Engineer: The target is a bacterial type-5 uracil-DNA glycosylase: MQKLNQKIIACERCPRLRRYCKEIATEKRRAFSHDIYWGKPVPNFGDSKAEIIVVGLAPAAHGGNRTGRMFTGDRSGDWLYRALYKAGFANQSKCIDIKDGLKLKNCMVTTVNHCAPPNNKPLPQEILNCQEYLDKTILETKPKAMVALGAIAWNAIYDYFRRQDLAPSPKPKFAHGKSFLSRDRIFVVGSYHPSQQNTFTKRLTEEMLDSVFSLLQKQIT

The starting nanobody, numbered sequentially like the target, is: QVQLVESGGGLVQPGGSLRLSCAASGSTFFLNRMGWYRQAPGEQRESVASMNYPGFAKYADSVKGRFTISRDNAKNTVALQMNSLKPEDTAVYYCHARAYRGPTELHYWGQGTQVTVSS

This is the structural model for those sequences.
């Protein structure tokens, strides 16, 4: 895992994303004008021998791109780590920066893209450029279960299994709470992403997110 | 581009054994499945054995119990241990690898190595 994270941090495969992350890190948001932004590809966070992997979309421009840790410093992270804490996958719910003492228990957090994209919308080629890192994360961690945060993550996880001849057929459509079992018995469950839009509109509630992690915890016991 | 180099072919008596090896070079691409095909004169090329990256193997019915495939992901190598060889196993054996560049499925082939089983 340490070598994989070093390769992720050094990645230059997506010029548009690399320029955007550096520009944001220089310009900053007013609320964070005194911060030193990470501005690099954001590495995986958590237990390298975890039984569960949570797969998000990408770092936020002023979240993980600022703090250098997945889902850290924005609303989606506040939601995710609170749910992980309640389910016993984190030592605390507080998630501010890399010095906040947050440690994951039996959980790894990764994303489809490791660089913050403009408007939270990576290009199809940028998803493909980053695909290798997700695949290696799954292969090195050897999880029993996975959570897909949103349809893009769901499709990326399914496509990993398809490329290994381990995917169920037909392909299950993404829906909140939908699940499948790979042929090598990895349990995958989908959740709406705890994005600002989904959480403000109550498309995703905390109870809905907590239920996903409760189900996943039952699969690994 | 990925290059596949086979070794280990040759002449052997019925009931004998051979070990084929194949090394992939020229790419850091993730090889999702590696394996072996064979082709006898006048016959179509057929799958013999293959293994995905996590280690899940597939075998043709004609070789189950006699052939064993193994894979070293760190070295990008695949090997085929062929035991209890029969004259009908005589063929050119080709190393094969499957990869993806996005949605595009890519296939790579070795030059082949001759296996001859004859008394």
């Amino acid at each position: 895992m340490q070598k994989l994270n070093q390769k992720i941090i050094a990645c230059e495969r997506c010029p548009r994303l690399r320029r955007y992350c550096k520009e944001i890190a220089t310009e900053k948001r007013r609320a964070f004008s005194h911060d030193i932004y990470w501005g690099k590809p954001v590495p995986n966070f958590g237990d390298s021998k975890a039984e569960i992997i949570v797969v998000g979309l990408a770092p936020a421009a002023h979240g993980g791109n600022r703090t250098g840790r997945m889902f850290t410093g924005d609303r989606s992270g506040d939601w995710l780590y609170r749910a992980l804490y309640k389910a016993g996958f984190a030592n605390q719910s507080k998630c501010i920066d890399i010095k906040d003492g947050l440690k994951l228990k039996n959980c790894m957090v990764t994303t489809v893209n490791h660089c913050a994209p403009p408007n939270n919308k990576p290009l199809p080629q940028e998803i493909l450029n980053c695909q290798e890192y997700l695949d290696k994360t799954i292969l090195e961690t050897k999880p029993k279960a996975m959570v897909a945060l949103g349809a893009i993550a769901w499709n990326a996880i399914y496509d990993y299994f398809r490329r290994q001849d381990l995917a169920p057929s037909p392909k299950p459509k993404f829906a909140h709470g939908k699940s499948f079992l790979s042929r090598d018995r990895i349990f995958v469950v989908g959740s709406y992403h705890p994005s600002q839009q989904n959480t403000f509109t109550k498309r995703l509630t905390e109870e809905m997110l907590d239920s996903v992690f409760s189900l996943l915890q039952k699969q690994i016991t | 581009q990925v290059q596949l180099v086979e070794s280990g072919g040759g002449l052997v008596q019925p009931g004998g054994s051979l070990r084929l090896s194949c090394a992939a070079s020229g790419s850091t691409f993730f090889l999702n499945r590696m394996g072996w095909y064979r082709q006898a004169p006048g016959e179509q090329r057929e799958s013999v054995a293959s293994m995905n990256y996590p280690g899940f193997a597939k075998y043709a019915d004609s070789v189950k119990g006699r052939f064993t495939i193994s894979r070293d992901n760190a070295k990008n190598t695949v090997a085929l241990q062929m035991n209890s060889l029969k004259p009908e196993d005589t063929a050119v054996y080709y190393c094969h690898a499957r990869a993806y560049r996005g949605p595009t499925e890519l296939h790579y082939w070795g030059q082949g190595t001759q296996v001859t089983v004859s008394s």

Analyst: All structures and outcomes here are computed predictions, likely but unconfirmed by measurement.

Engineer: In the binder's CDR2, N52 hydrogen-bonds to the backbone of target Q164, and Y53 rests against target L139. With N52→L + Y53→R, does the binder hold on any differently?

Analyst: Yes, it is predicted to lose much of its hold, with no reliable placement. Leucine's side chain cannot hydrogen-bond, and arginine brings charge to a hydrophobic contact, so either could be responsible.

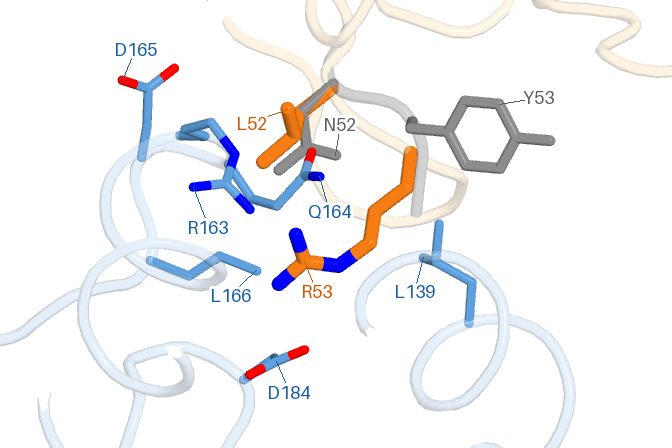
N52→L + Y53→R laid onto the earlier pose near target L139 and Q164, with old side chains gray, new ones orange and target residues blue. Only one of the repeated predictions is pictured each time, with dashes for its possible hydrogen bonds; a bond that most other predictions lack is treated as absent in the text.

Engineer: Binder P54, also in CDR2, lies against target L139 and Q164. Does binding get worse or better with P54→L?

Analyst: Much worse, by prediction, and the pose becomes uncertain. Compact, rigid proline probably shapes the loop in a way leucine cannot.

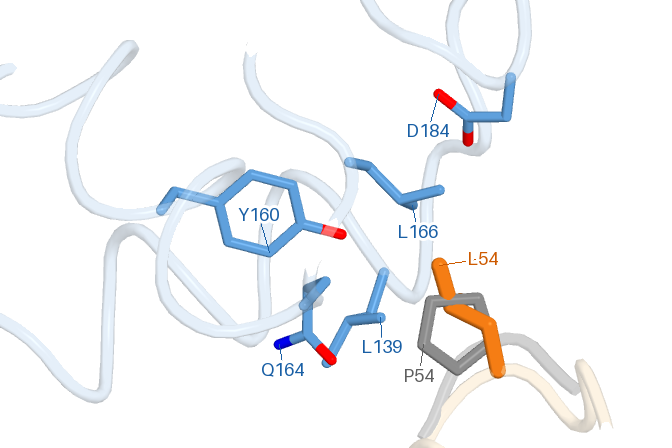
P54→L near target L139, Q164 and L166.

Engineer: N32, in CDR1, touches target R163. Does N32→K improve or worsen binding?

Analyst: It is expected to worsen it sharply, leaving no dependable pose. Lysine's positive charge may be unwelcome beside that arginine.

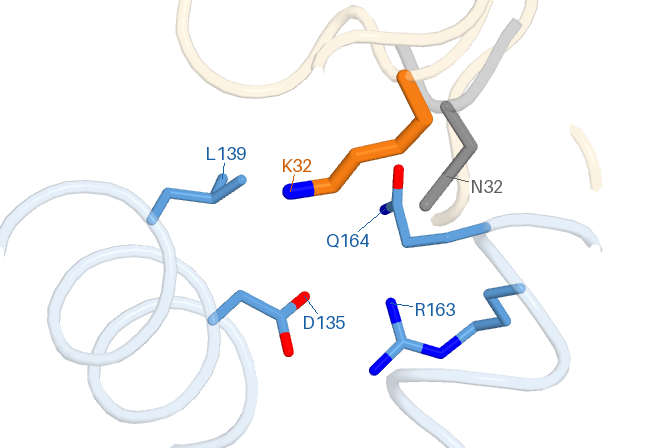
N32→K near target D135 and R163.

Engineer: T28, in CDR1, has no lasting contact, while P54 meets target L139 and Q164. Could T28→Y + P54→D weaken the interaction?

Analyst: Yes, severely in the prediction, with no settled pose. Losing proline again is suspect, especially for a charge beside leucine, but the mutations are not separated.

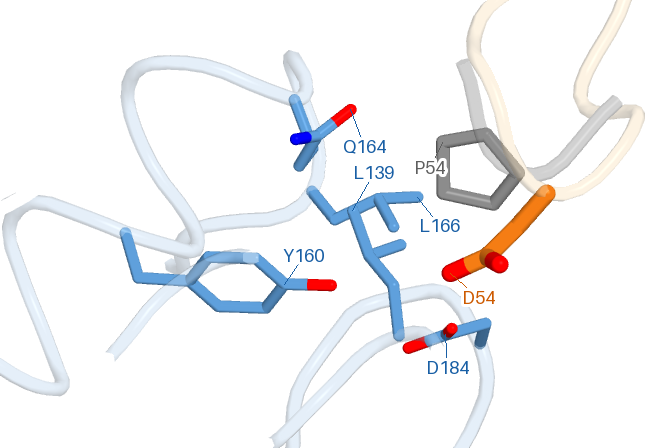
P54→D near target L139, Q164 and L166.

Engineer: R33, in CDR1, forms a salt bridge with target D165, and G102, in CDR3, grazes target L128 and Q131. Does R33→K + G102→N give better affinity than the best design so far?

Analyst: No, poorer predicted affinity. K33 keeps the bridge and N102 packs against target L128, while binder K58 comes near the like-charged target R183. That repulsion or the loss of glycine's flexibility might contribute.

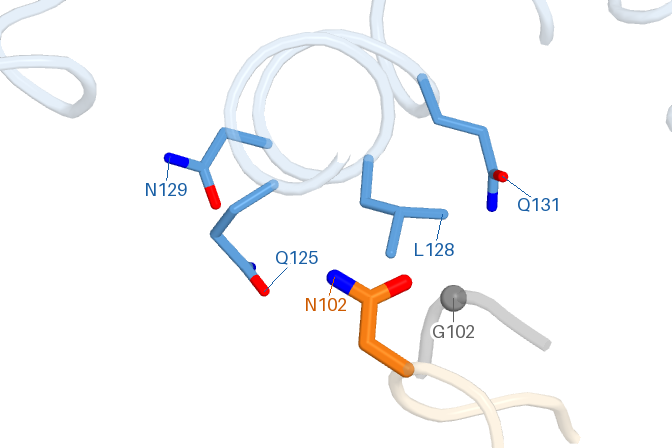
G102→N near target L128 and Q131.

Engineer: F30, in CDR1, leans on target L139. Does F30→L change the binder's hold?

Analyst: Yes, it is predicted to hold on better, making this the best design so far. L30 keeps that contact, and binder G102 gains a backbone hydrogen bond to target Q131. The smaller hydrophobic side chain may let the loops settle more comfortably.

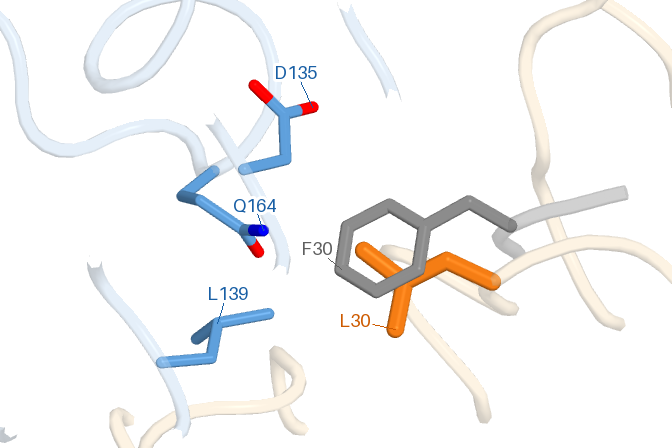
F30→L near target D135, L139 and Q164.

Engineer: N52 bonds to the backbone of target Q164. Is binding worse or better with N52→V?

Analyst: Far worse, the prediction says, with no convincing placement. Valine, like leucine earlier, lacks the amide, suggesting that this hydrogen bond anchors CDR2.

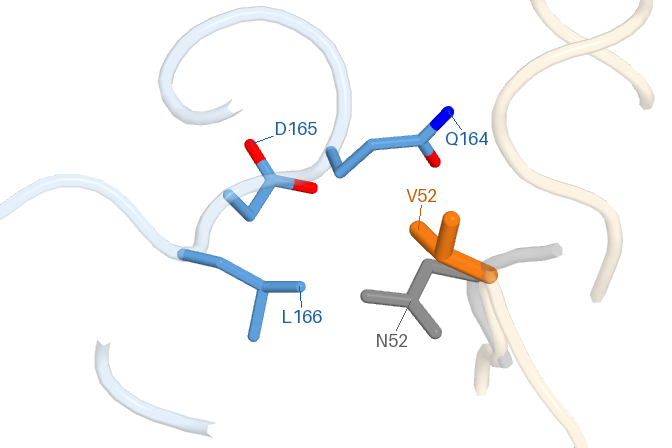
N52→V laid onto the earlier pose near target Q164, D165 and L166.

Engineer: K58, in CDR2, only brushes target D165. Does K58→Y improve or worsen binding?

Analyst: Neither; it looks neutral in the prediction, so K58 stays. Tyrosine makes no lasting contact, and this position seems peripheral.

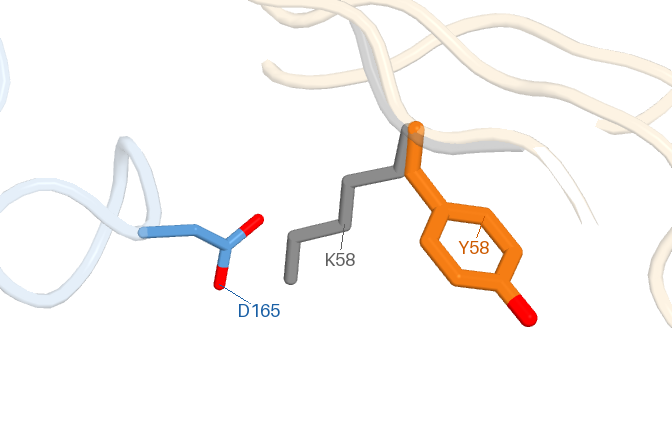
K58→Y near target D165.

Engineer: L30 touches target L139. R98, in CDR3, hydrogen-bonds to the backbone of target R163 and pairs with target D165. Could L30→T + R98→H weaken the interaction?

Analyst: Yes, a large loss is predicted. Neither new residue keeps a steady contact, and binder G102 and P103 let go of target Q131 and L128. Histidine probably lacks arginine's reach and charge, though the smaller threonine may also cost packing.

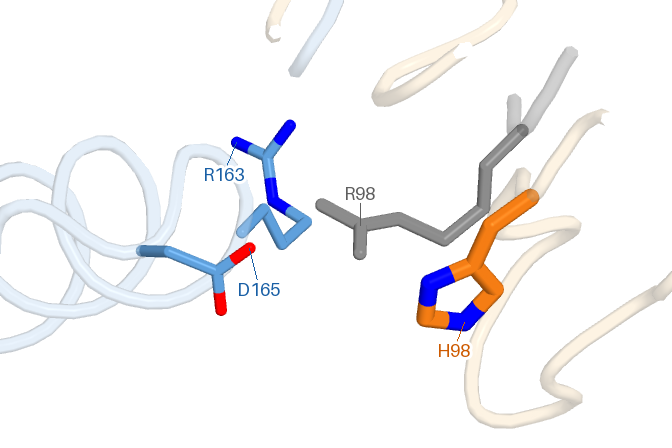
R98→H near target R163 and D165.

Engineer: Y53 sits against target L139. Does Y53→T give better affinity than the best design so far?

Analyst: No, about equal predicted affinity, so it is not kept. T53 still touches target L139 and adds hydrogen bonds to target Q164, one involving backbone. Binder N32 regains target R163, but the G102 and P103 contacts disappear, perhaps cancelling the gains.

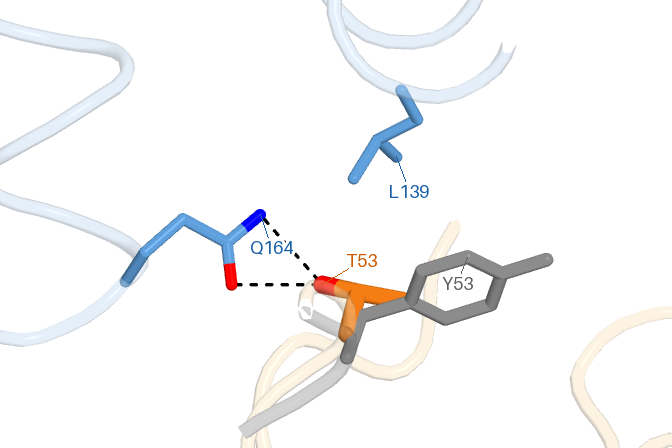
Y53→T near target L139 and Q164.

Engineer: R33 pairs with target D165. With R33→Y, does the binder hold on differently?

Analyst: Yes, its predicted hold falls steeply, and no pose is trustworthy. Tyrosine cannot form the salt bridge, and its ring may fit poorly here.

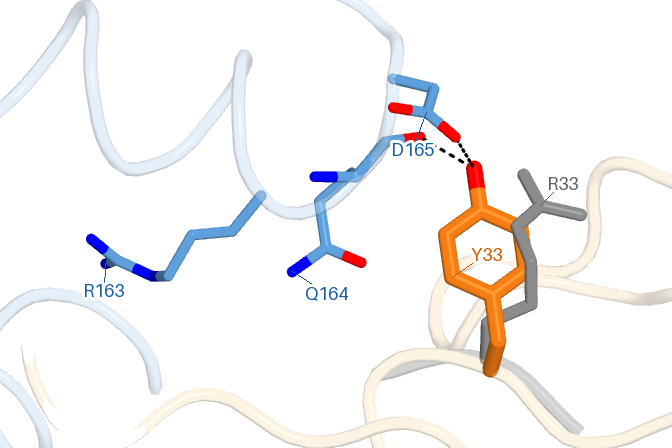
R33→Y near target R163, Q164 and D165.

Engineer: L30 contacts target L139, and R33 bridges to target D165. Does binding get worse or better with L30→D + R33→E?

Analyst: Worse, according to the prediction. D30 forms a salt bridge with target K136, but E33 puts negative charge beside target D165. Binder R98 loses its bridge to that aspartate, and G102 its hydrogen bond. Binder K58 pairs with the aspartate instead, though close to target R183. Repulsion plausibly outweighs the new pairings.

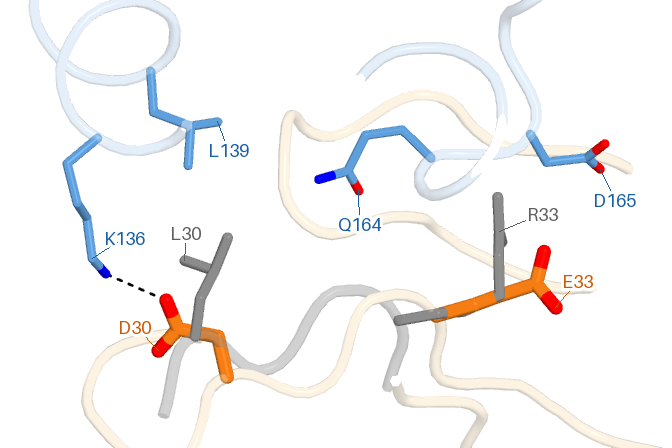
L30→D + R33→E near target K136, L139 and D165.

Engineer: L106, in CDR3, makes no steady contact. Does L106→Y improve or worsen binding?

Analyst: Neither, by prediction, and L106 stays. Tyrosine also remains off the target, which probably explains the indifference. Binder N32 picks up target R163 while G102 loses its hydrogen bond.

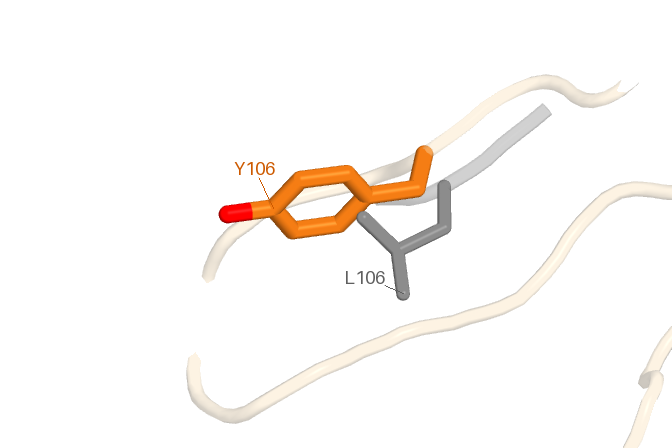
L106→Y, with no target residue close enough to draw.

Engineer: Y53 still rests on target L139. Could Y53→Q weaken the interaction?

Analyst: Unlikely; it is predicted to strengthen it, giving the best design so far. Q53 keeps the packing and makes two hydrogen bonds to target Q164, one involving backbone. Binder L30 meets target K136 and N32 meets target R163, while the G102 and P103 contacts go. Threonine made similar bonds without a gain, so glutamine's greater reach or the extra L30 contact may be the difference.

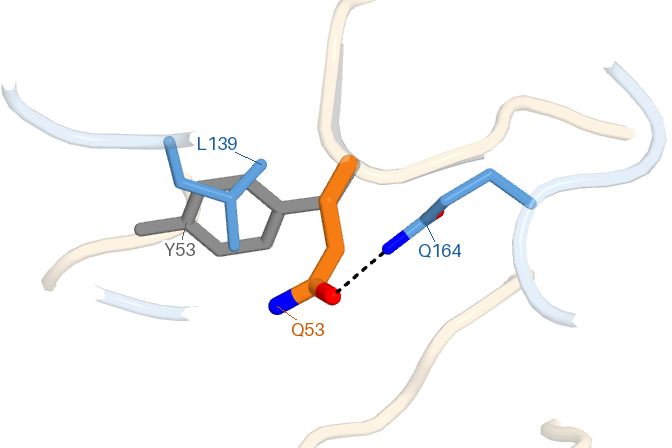
Y53→Q near target L139 and Q164.

Engineer: N32 touches target R163, while R98 holds that residue's backbone and target D165. Does N32→Q + R98→W give better affinity than the best design so far?

Analyst: No, far poorer predicted affinity. Q32 keeps its contact, but W98 makes no lasting one, and binder L30 leaves target K136. Binder K58 again pairs with target D165, near target R183. Losing the arginine's two polar links is the likelier cause, though it is not isolated.

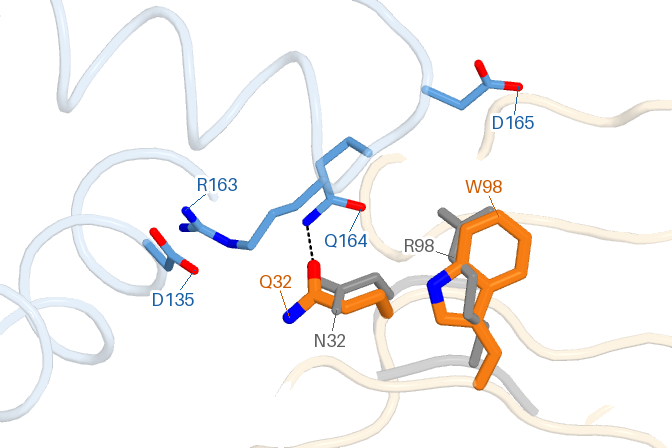
N32→Q + R98→W near target R163 and D165.

Engineer: N32 lies against target R163, and F56, in CDR2, against target L166. Does N32→Y + F56→I change the hold?

Analyst: Yes, the predicted hold is better, and both mutations enter the best design so far. Y32 hydrogen-bonds to target D135 and packs against it, R163 and Q164. I56 only skims target L166 and D184, and binder P103 returns to target L128. Tyrosine's ring and hydroxyl offer a plausible explanation, but neither mutation is tested alone.

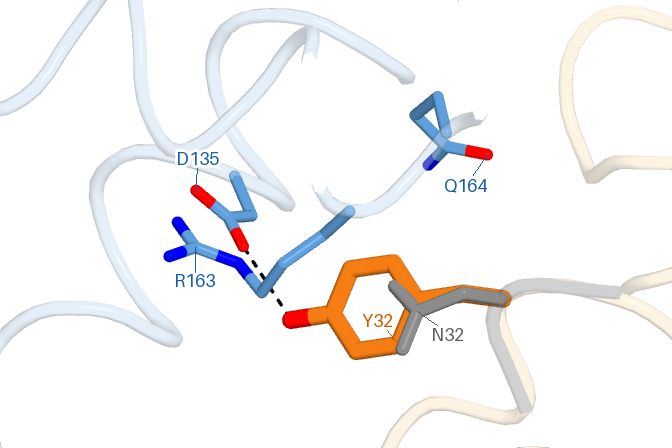
N32→Y near target D135, R163 and Q164.

Engineer: Y32 bonds to target D135 and also touches target R163 and Q164. Is binding worse or better with Y32→W?

Analyst: Much worse, as modelled. W32 retains only target R163. Binder F29 and Q53 gain packing on target E132 and Q164, but R98 loses its backbone bond, and L30 and P103 lose contacts. The bulkier ring, lacking a hydroxyl, seems to displace the interface.

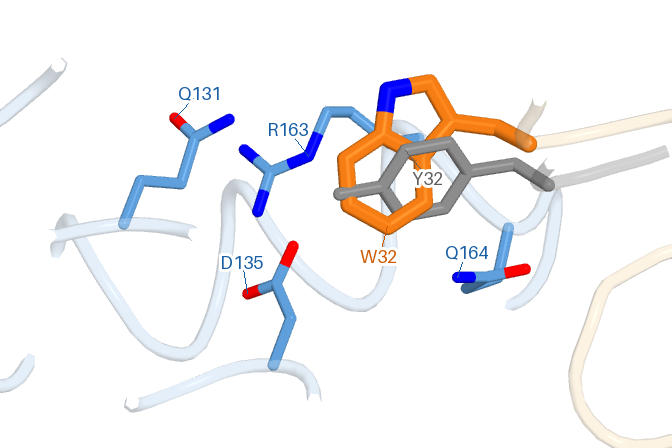
Y32→W near target D135, R163 and Q164.

Engineer: P54 now touches target L139, Q164 and L166, and Y100, in CDR3, lies against target R163. Does P54→L + Y100→K improve or worsen binding?

Analyst: It is predicted to worsen it greatly, with no credible pose. P54→L alone was enough to do that earlier, so lysine's effect is unknown.

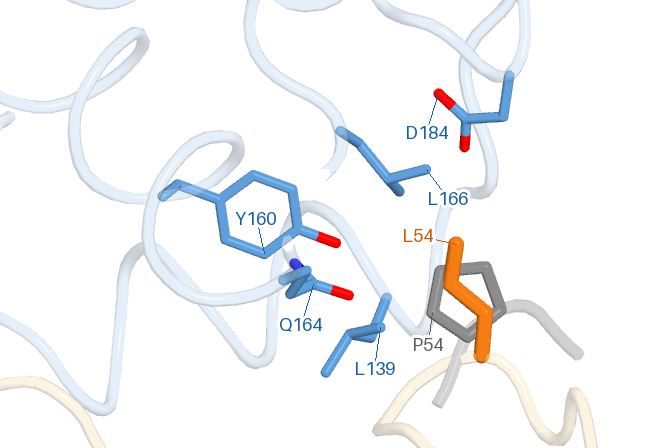
P54→L near target L139, Q164 and L166.

Engineer: Which design is best overall?

Analyst: The one carrying F30→L + N32→Y + Y53→Q + F56→I, with a confidently modelled interface and far better predicted binding than the start: QVQLVESGGGLVQPGGSLRLSCAASGSTFLLYRMGWYRQAPGEQRESVASMNQPGIAKYADSVKGRFTISRDNAKNTVALQMNSLKPEDTAVYYCHARAYRGPTELHYWGQGTQVTVSS

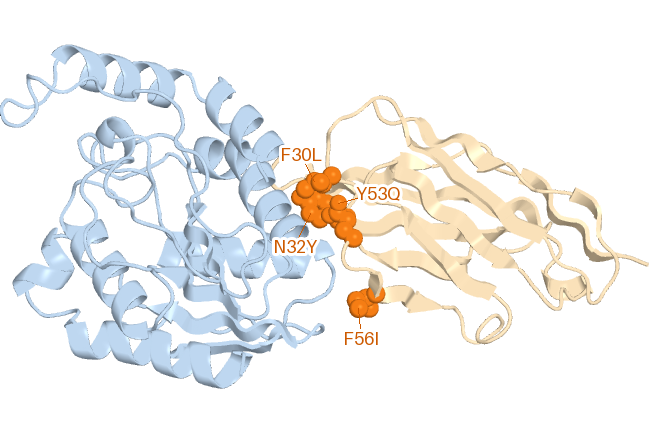
The final complex, with the target pale blue, the binder pale orange and side chains that differ from the start as orange spheres.

Engineer: What does this target want from a binder?

Analyst: The predictions favor a polar grip on target R163, Q164 and D165, where a helix gives way to a loop. On the binder, that means arginines at 33 and 98 pairing with the aspartate, and asparagine at 52 and glutamine at 53 bonding to the glutamine. Tyrosine at 32 links this stretch to target D135.

Around that grip, they favor modest hydrophobic side chains: binder L30 against target K136, and P54 against target L139 and L166. Binder Y100 and P103 add packing on target R163 and L128, while positions 58 and 106 each tolerate tyrosine without benefit.

They disfavor replacing P54, hydrophobic residues at 52, lysine or tryptophan at 32, and giving up either arginine, including for an acid facing target D165.